The target is a DUF6916 domain-containing protein from Pseudoalteromonas.

Target sequence, possibly a single domain: MEKVTQELMHSLVGEEVNVFSLQNEQQVGKLEIRKVEKGRIDTEEFSSFSISLIGDPKNQLPQDTYLFKHSAFGEYPMFMSIHDVDKYQIIISRKRNQEVG

Starting antibody Fv, with heavy (H:) and light (L:) chains each numbered sequentially: VH: QVQLVQSGAEVKKPGSSVKVSCKASGGITRYITLSWVRQAPGQGLEYLGYIELEDGDTRYNQKFKGRVTITADKSTSTAYMELSSLRSEDTAVYYCARGGKGNPRDGALKYWGQGTMVTVSS VL: DVVMTQSPLSLPVTLGQPASISCRSSQSLLDEYGVNYLYWFQQRPGQSPRRLIYKASFRASGVPDRFSGSGSGTDFTLKISRVEAEDVGVYYCMQSLEDPFTFGQGTKLEIK

A model of the two together, with the target as the first chain:
Amino acid sequence: MEKVTQELMHSLVGEEVNVFSLQNEQQVGKLEIRKVEKGRIDTEEFSSFSISLIGDPKNQLPQDTYLFKHSAFGEYPMFMSIHDVDKYQIIISRKRNQEVG
Amino acid sequence: QVQLVQSGAEVKKPGSSVKVSCKASGGITRYITLSWVRQAPGQGLEYLGYIELEDGDTRYNQKFKGRVTITADKSTSTAYMELSSLRSEDTAVYYCARGGKGNPRDGALKYWGQGTMVTVSS
Amino acid sequence: DVVMTQSPLSLPVTLGQPASISCRSSQSLLDEYGVNYLYWFQQRPGQSPRRLIYKASFRASGVPDRFSGSGSGTDFTLKISRVEAEDVGVYYCMQSLEDPFTFGQGTKLEIK
């Protein structure tokens, strides 16, 4: 069972997640989840969703993979891209129906 | 740490207006929503409306039709609630509360100000 | 407006015992994604309200795990597994699915 699902993240819209460096495990930021949307990749084999996040423009995080922490899912590594000085996006793509093969 | 600091107590006569301020500080204040909720003495909570600081978009509880005006100054992260044509039943503590960024329904009222007592008496 | 109805309105509880507060809405609070727009707040004597539970079942940061929320659609419950002295206050449910946001009448919890 995946710890981070579209439904769970939709429930967390408007809430904050803590962001940790994977290198040294120190907290590097705190971001608010602004929106969760069905992703553009929606095929027979794959589905996707995006998570839009807002941060502090005075503490911009570089594009990287971070460890995200929240009590609802524990901790989960995700790649996060930059869209603006305080806007970020995570795209999660997953294989559908893996159990048949 | 997120803080919402409100203006001080007011004593007003019936028929006048009151304007209460709420300044958001600490953490990220861009894109936030600020909501107004009141509580008459010994009574429950009543929602008045909200403003989105970034675009100035407002929504009001129709019960207060035409008497409530909510404004904001996004450069100072401050919202204002003005209630006109005051009546004795408007005597209450007025709270501001912060919602989630960009959508008041999500993250609703997660941080609250200290409250502002408004007393309307003749 | 969506009507939120709490019961009981007065809840005397023995210290260390569980407490349960019911909240019912006049219409479903469930959106198309399966999310319930239902919140619980605690107001201690002389203080501002504080958020306890968001989206029906998620505990807000800093809220002890003895508090839990459950329910879906129109029927929701706040539970305190073991009541402590600091839990005295008034508890409110609120819906944020429809404008205007509306609160229940409040449930006053007291230690008997």

Every structure and binding outcome here is computed, and none has been measured.

## Trial 1: H:Arg98Trp and L:Val35Trp

H:Arg98 forms a salt bridge with target Glu32, while L:Val35 rests against target His10 and Ser11. Relative to the template (the best design so far, here the starting Fv), replacing both with tryptophan is predicted to make a far poorer binder. No reliable pose emerges. Losing a charge pair and crowding the target helix are both plausible causes, but the trial cannot separate them.

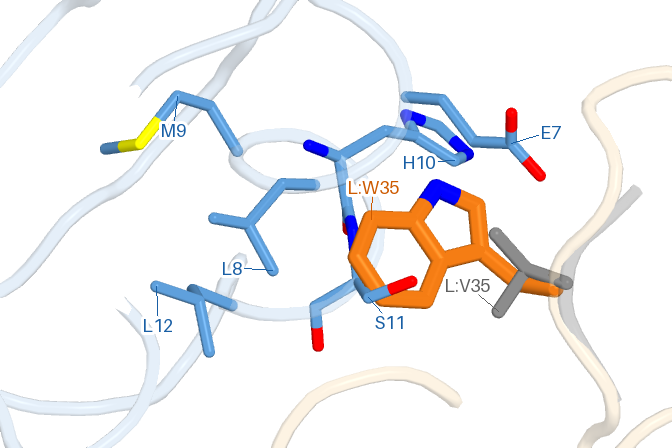
L:Val35Trp overlaid on the template's pose near target His10 and Ser11, with the old side chain gray, the new one orange and target residues blue. In every panel, a dashed line is a polar contact in that particular model; the text goes by what most predictions agree on, which may be fewer bonds.

## Trial 2: L:Tyr33Gln

L:Tyr33, in CDR-L1, lies against target His10. With glutamine there, the binder is expected to bind far less avidly than the template, and it cannot be placed with confidence. Glutamine is polar but has no ring, so the likely loss is an aromatic surface against the histidine.

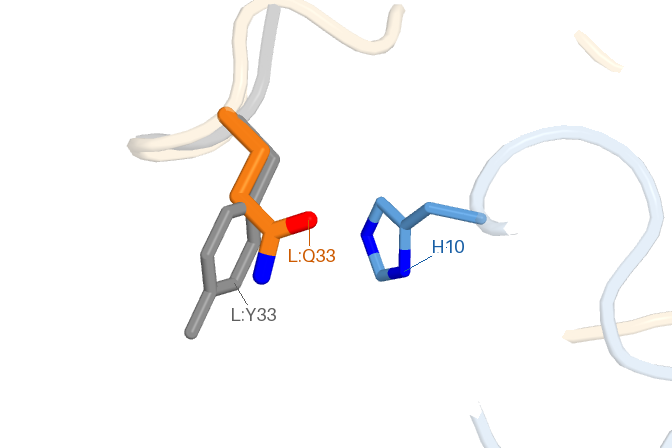
L:Tyr33Gln beside target His10.

## Trial 3: H:Lys101His and H:Asp106Leu

Both changes fall in CDR-H3. H:Lys101 touches target Glu32 and Ile54, holding Glu32 through a salt bridge and a backbone hydrogen bond, and H:Asp106 touches target Val13. In the prediction, the pair seems to hurt binding badly, leaving no dependable pose. Histidine is shorter than lysine and mostly neutral, so it may partner Glu32 poorly, though the leucine could also be responsible.

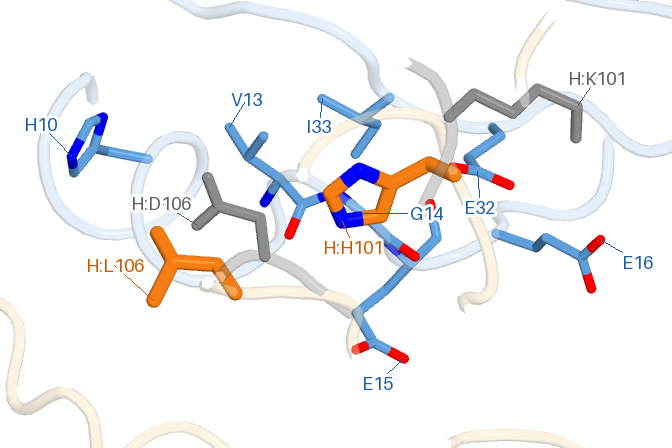
H:Lys101His and H:Asp106Leu overlaid on the template's pose, with target Val13, Glu16 and Glu32.

## Trial 4: H:Lys101Glu

This change reverses the charge of the lysine paired with target Glu32. The mutant is predicted to be strongly affinity-reducing. Its placement is too uncertain to read contacts from, but trading a salt bridge for two neighboring carboxylates is a likely cause.

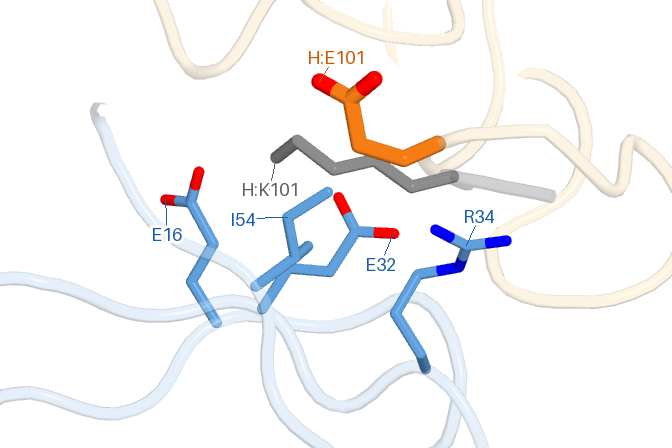
H:Lys101Glu with target Glu16, Glu32, Arg34 and Ile54.

## Trial 5: H:Arg30Ser

H:Arg30, in CDR-H1, makes a salt bridge with target Asp86. Modeling suggests that the binder gains affinity with serine here, so this variant becomes the template.

Serine only grazes target Ile54 and Asp86, and a hydrogen bond from L:Asp31 to target His10 also disappears. The contacts do not explain the gain. An exposed salt bridge can be worth little once the cost of desolvating and ordering a long side chain is paid, which may be the case here.

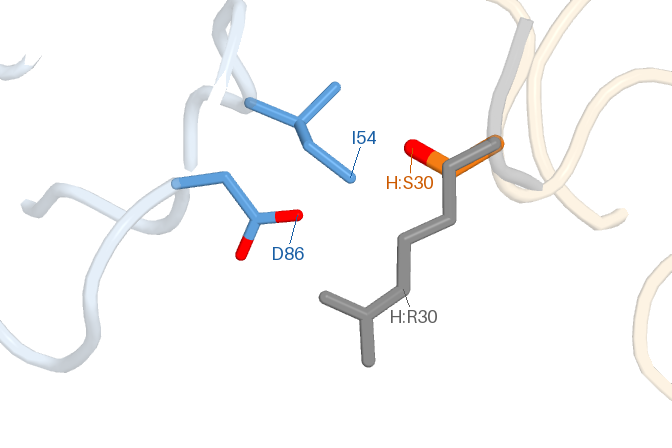
H:Arg30Ser with target Ile54 and Asp86.

## Trial 6: H:Gly100Lys and L:Tyr33Asn

H:Gly100, in CDR-H3, lightly brushes target Gly14 and Glu32, and L:Tyr33 supplies the ring against target His10. Relative to the template, these changes make a much poorer predicted binder, with no trustworthy pose. Removing the same ring is costly in trial 2, so this result says little about the lysine alone.

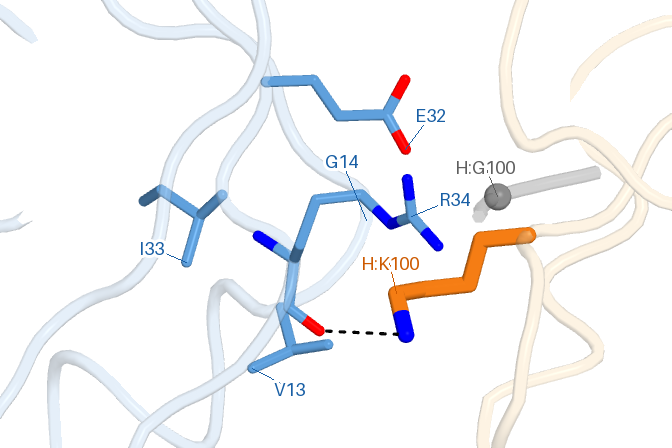
H:Gly100Lys with target Val13, Gly14, Glu32 and Arg34.

## Trial 7: H:Gly100Ser

Here the glycine near target Gly14 and Glu32 changes alone, to a small polar residue. The model says this binder should bind less avidly than the template.

Serine makes the same marginal contacts, but other residues shift. H:Ile28 gains packing against target Leu31, Glu32 and Ile54, while H:Lys101 loses its backbone hydrogen bond to Glu32 and its packing against Glu32 and Ile54. Glycine probably permits a loop shape that seats the next residue well.

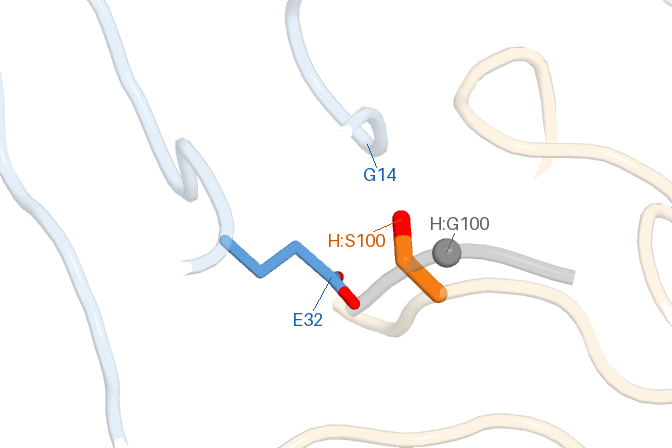
H:Gly100Ser with target Gly14 and Glu32.

## Trial 8: H:Gly100Thr

The same glycine, scarcely in contact with target Gly14 and Glu32, now becomes a branched residue. The change seems to hurt predicted binding.

Threonine packs against target Glu32 and hydrogen bonds to it, and L:Asp31 regains its bond to target His10. Yet H:Lys101 loses the same contacts as with serine. New hydrogen bonds apparently do not compensate for unseating that neighbor.

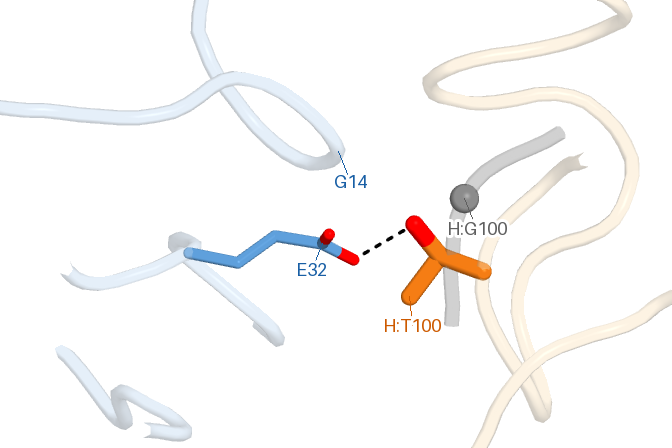
H:Gly100Thr with target Gly14 and Glu32.

## Trial 9: H:Gly107Tyr

H:Gly107, further along CDR-H3, just reaches target Val13, Gly14 and Glu15. The prediction classes the tyrosine mutant as strongly affinity-reducing and gives no convincing complex. There is probably no room for a ring where the loop passes the target, or the loop may need glycine's backbone freedom.

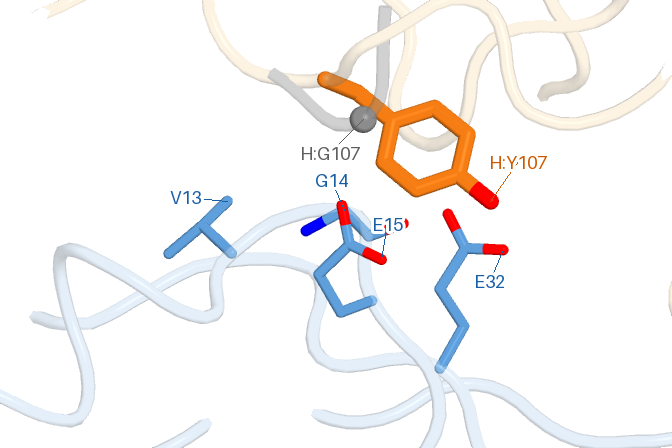
H:Gly107Tyr overlaid on the template's pose, with target Val13, Gly14, Glu15 and Glu32.

## Trial 10: H:Lys110Glu

H:Lys110, in CDR-H3, hydrogen bonds to the backbone of target Gly14 and forms a salt bridge with target Glu32. Modeling suggests that the binder loses much of its affinity with glutamate here, and the pose becomes uncertain. A carboxylate cannot donate that hydrogen bond and would repel Glu32, so both interactions are probably lost.

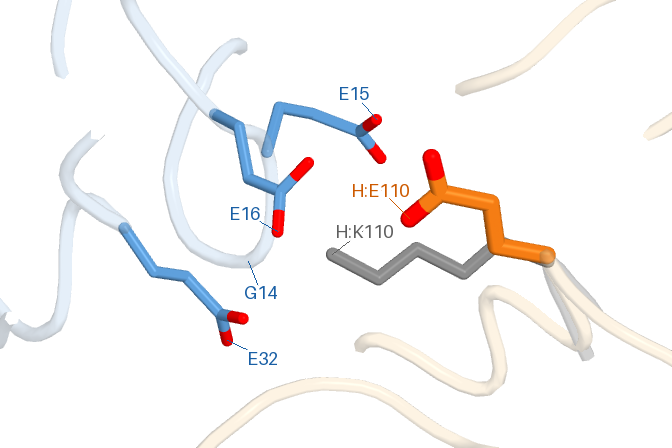
H:Lys110Glu overlaid on the template's pose, with target Gly14, Glu15, Glu16 and Glu32.

## Trial 11: H:Ile28Gln and H:Gly102Ser

H:Ile28, in CDR-H1, sits against target Gly55, while H:Gly102, in CDR-H3, has no consistent contact. Relative to the template, the two changes make a better predicted binder, and both carry forward alongside H:Arg30Ser.

H:Gln28 hydrogen bonds to the backbone of target Gly55 and lies against Asp56 and Pro57. H:Ser102 touches target Arg34 and bonds through its own backbone to Glu32. H:Tyr31 also gains packing and a hydrogen bond with target Asp86. An amide plausibly suits the polar target loop better than isoleucine does, but both new residues add contacts, so neither gets sole credit.

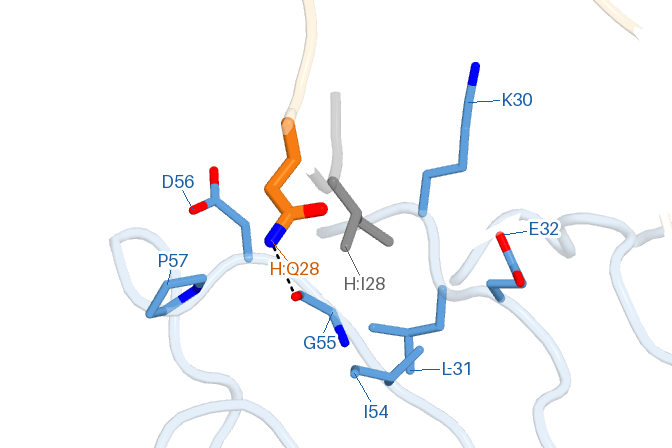
H:Ile28Gln with target Ile54, Gly55, Asp56 and Pro57.

## Trial 12: H:Gln28Asn and H:Asp106Trp

H:Gln28 reaches the target loop from Gly55 to Pro57, and H:Asp106 touches target Val13. With both replaced, the binder is expected to bind far less avidly than the template. No reliable pose is found. Asparagine may be too short, or tryptophan too bulky. As in trial 3, H:Asp106 changes together with another residue, so its own importance stays unresolved.

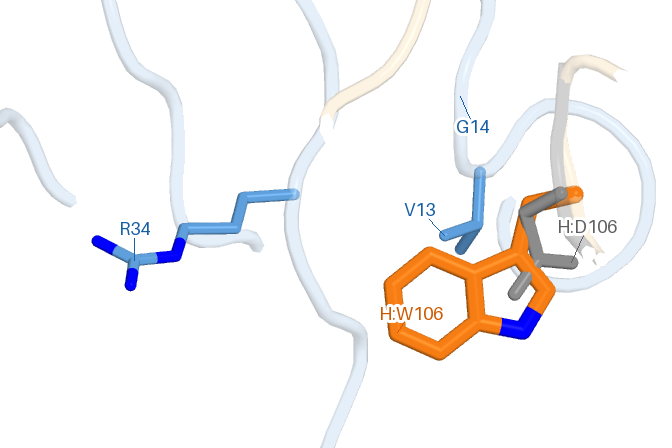
H:Asp106Trp overlaid on the template's pose, with target Val13, Gly14 and Arg34.

## Trial 13: H:Lys101Glu

This charge reversal returns on the current template, where H:Lys101 touches target Glu32 and Ile54 and keeps its backbone bond to Glu32, without a salt bridge. The change again seems to hurt predicted binding, though less severely than in trial 4.

This time there is a pose to read. Glutamate keeps the backbone bond and packing but puts its negative charge close to Glu32, and H:Gln28 loses contact with target Pro57. Repulsion is a reasonable explanation for both trials.

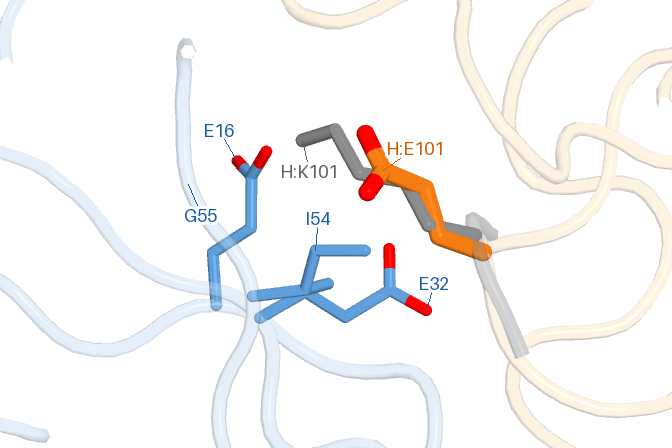
H:Lys101Glu with target Glu16, Glu32, Ile54 and Gly55.

## Trial 14: H:Ser30Arg and H:Gly100Ser

H:Ser30, now without a stable target contact, reverts to arginine, and the glycine skimming target Gly14 and Glu32 becomes serine. The double mutant is computed to be strongly affinity-reducing, with no settled placement. Trials 5 and 7 disfavor each of these residues separately, so both probably contribute.

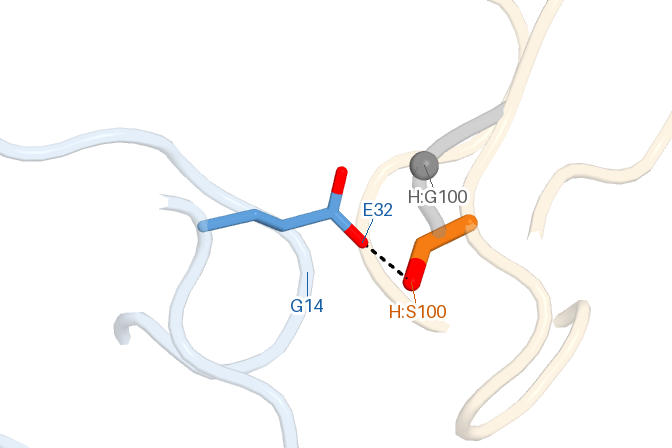
H:Gly100Ser beside target Gly14 and Glu32.

## Trial 15: H:Gly100Asp

An acidic side chain replaces the glycine that brushes target Gly14 and Glu32. Modeling suggests a large loss of affinity and offers no dependable pose. Aspartate may disturb the loop as serine and threonine appear to, while adding repulsion from Glu32.

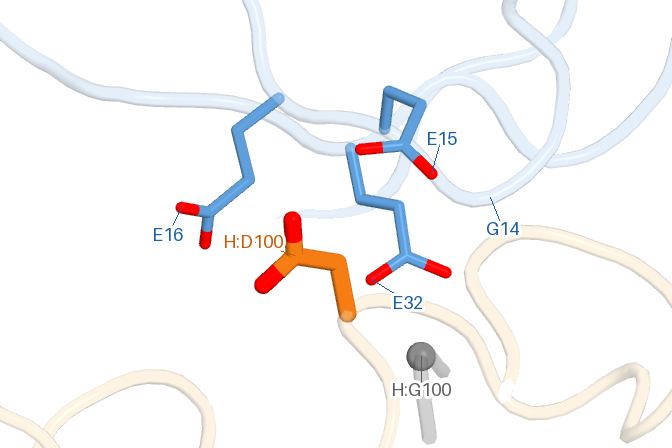
H:Gly100Asp overlaid on the template's pose, with target Gly14, Glu15, Glu16 and Glu32.

## Trial 16: H:Lys101Arg

The lysine against target Glu32 and Ile54 becomes a longer residue of the same charge. Relative to the template, this is predicted to make a better binder, and the change is kept.

H:Arg101 retains the packing, bonds through its backbone to target Glu32 and Arg34, and adds a hydrogen bond to the backbone of target Gly55. H:Gln28 gains a bond to target Asp56 but leaves Pro57, and H:Tyr31 loses its contacts with target Asp86. Arginine's reach and extra hydrogen bond donors probably outweigh those losses.

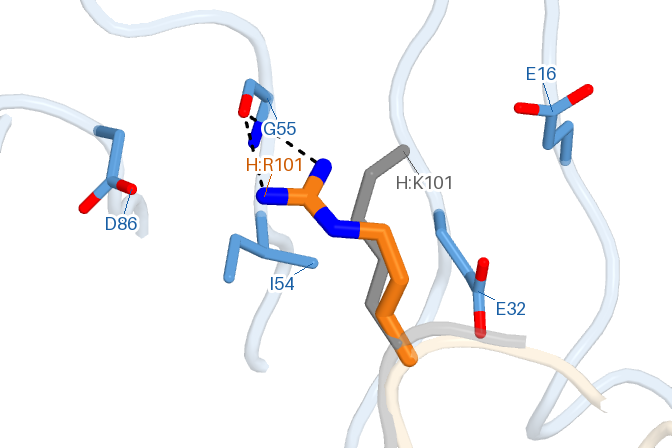
H:Lys101Arg with target Glu32, Ile54, Gly55 and Asp86.

## Trial 17: H:Gly107Phe

Phenylalanine replaces the glycine that skirts target Val13, Gly14 and Glu15. This binder is expected to bind far less avidly than the template, and its pose is unresolved. Tyrosine behaves similarly, which points to ring bulk or the loss of glycine's flexibility, with or without a hydroxyl.

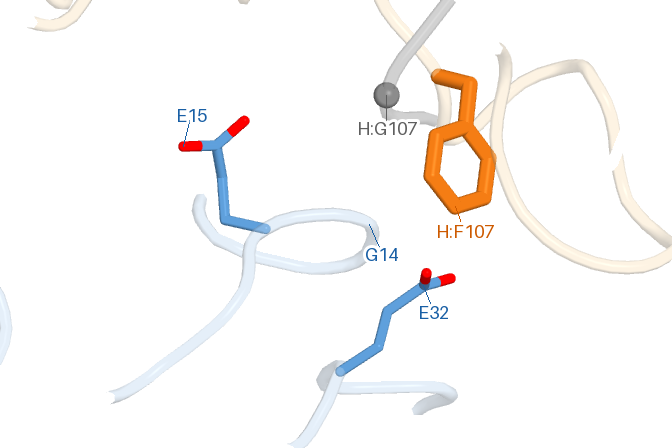
H:Gly107Phe with target Gly14, Glu15 and Glu32.

## Trial 18: L:Tyr54Asn

L:Tyr54 is a framework residue that lies against target Leu12 and Glu15 and hydrogen bonds to target His70. In the model, asparagine here seems to hurt binding badly.

It bonds to Glu15 but gives up the packing and the His70 bond. H:Lys110 also loses its hold on target Gly14 and Glu32, although H:Arg101 gains a salt bridge with Glu32 and a bond to the backbone of target Ile54. The ring likely provides contact surface and also helps position the heavy chain on the target.

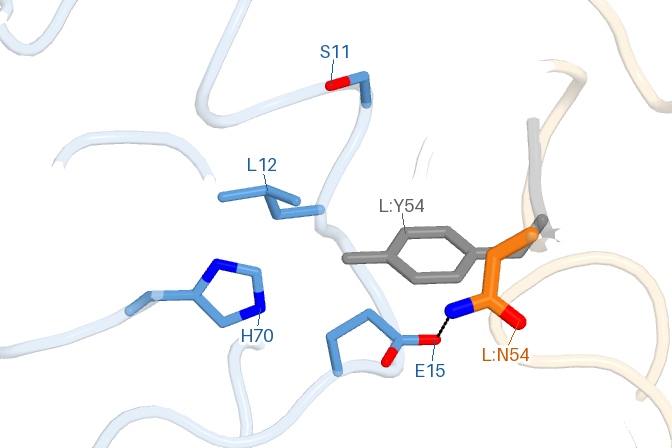
L:Tyr54Asn with target Ser11, Leu12, Glu15 and His70.

## What this target wants

The best design is the one from trial 16, carrying H:Ile28Gln, H:Arg30Ser, H:Lys101Arg and H:Gly102Ser. It has a confidently modeled interface and is predicted to bind far better than the starting Fv.

Final sequence: VH: QVQLVQSGAEVKKPGSSVKVSCKASGGQTSYITLSWVRQAPGQGLEYLGYIELEDGDTRYNQKFKGRVTITADKSTSTAYMELSSLRSEDTAVYYCARGGRSNPRDGALKYWGQGTMVTVSS VL: DVVMTQSPLSLPVTLGQPASISCRSSQSLLDEYGVNYLYWFQQRPGQSPRRLIYKASFRASGVPDRFSGSGSGTDFTLKISRVEAEDVGVYYCMQSLEDPFTFGQGTKLEIK

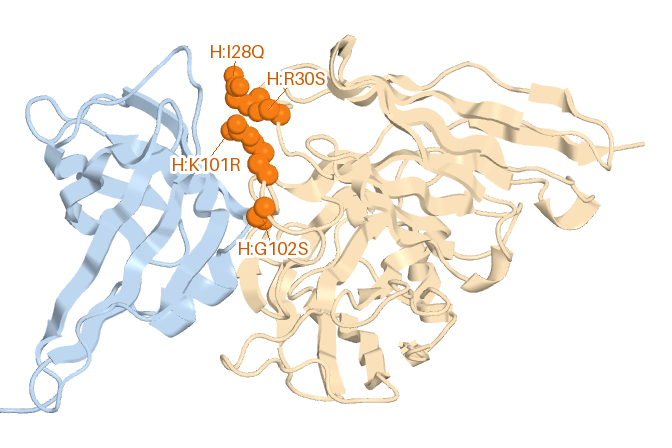
The whole final complex, with the target pale blue, the binder pale orange and side chains that differ from the start as orange spheres.

The predictions favor positively charged hydrogen bond donors around target Glu32: arginine at H:101, which also reaches the target's Gly55 backbone, and lysine at H:110, which links Glu32 and Gly14. They also favor tyrosine at L:33 against target His10, and at L:54 against target Leu12, Glu15 and His70. Serine is preferred to arginine at H:30, and H:Gln28 and H:Ser102 are favored as a pair.

The rest of the modeled interface includes L:Arg51 paired with target Glu15, H:Tyr31 against target Ile54, and L:Lys55 and L:Phe58 along the target helix around Ser11, none of which is varied. H:Arg98, H:Asp106 and L:Val35 change only in double mutants, so keeping them is simply the cautious choice.

The predictions argue against acidic residues at H:100, H:101 and H:110, small amides in place of L:Tyr33 or L:Tyr54, and rings at H:107. They favor keeping glycine at both H:100 and H:107, where sparse contact with the target does not appear to mean that a larger residue will fit the loop.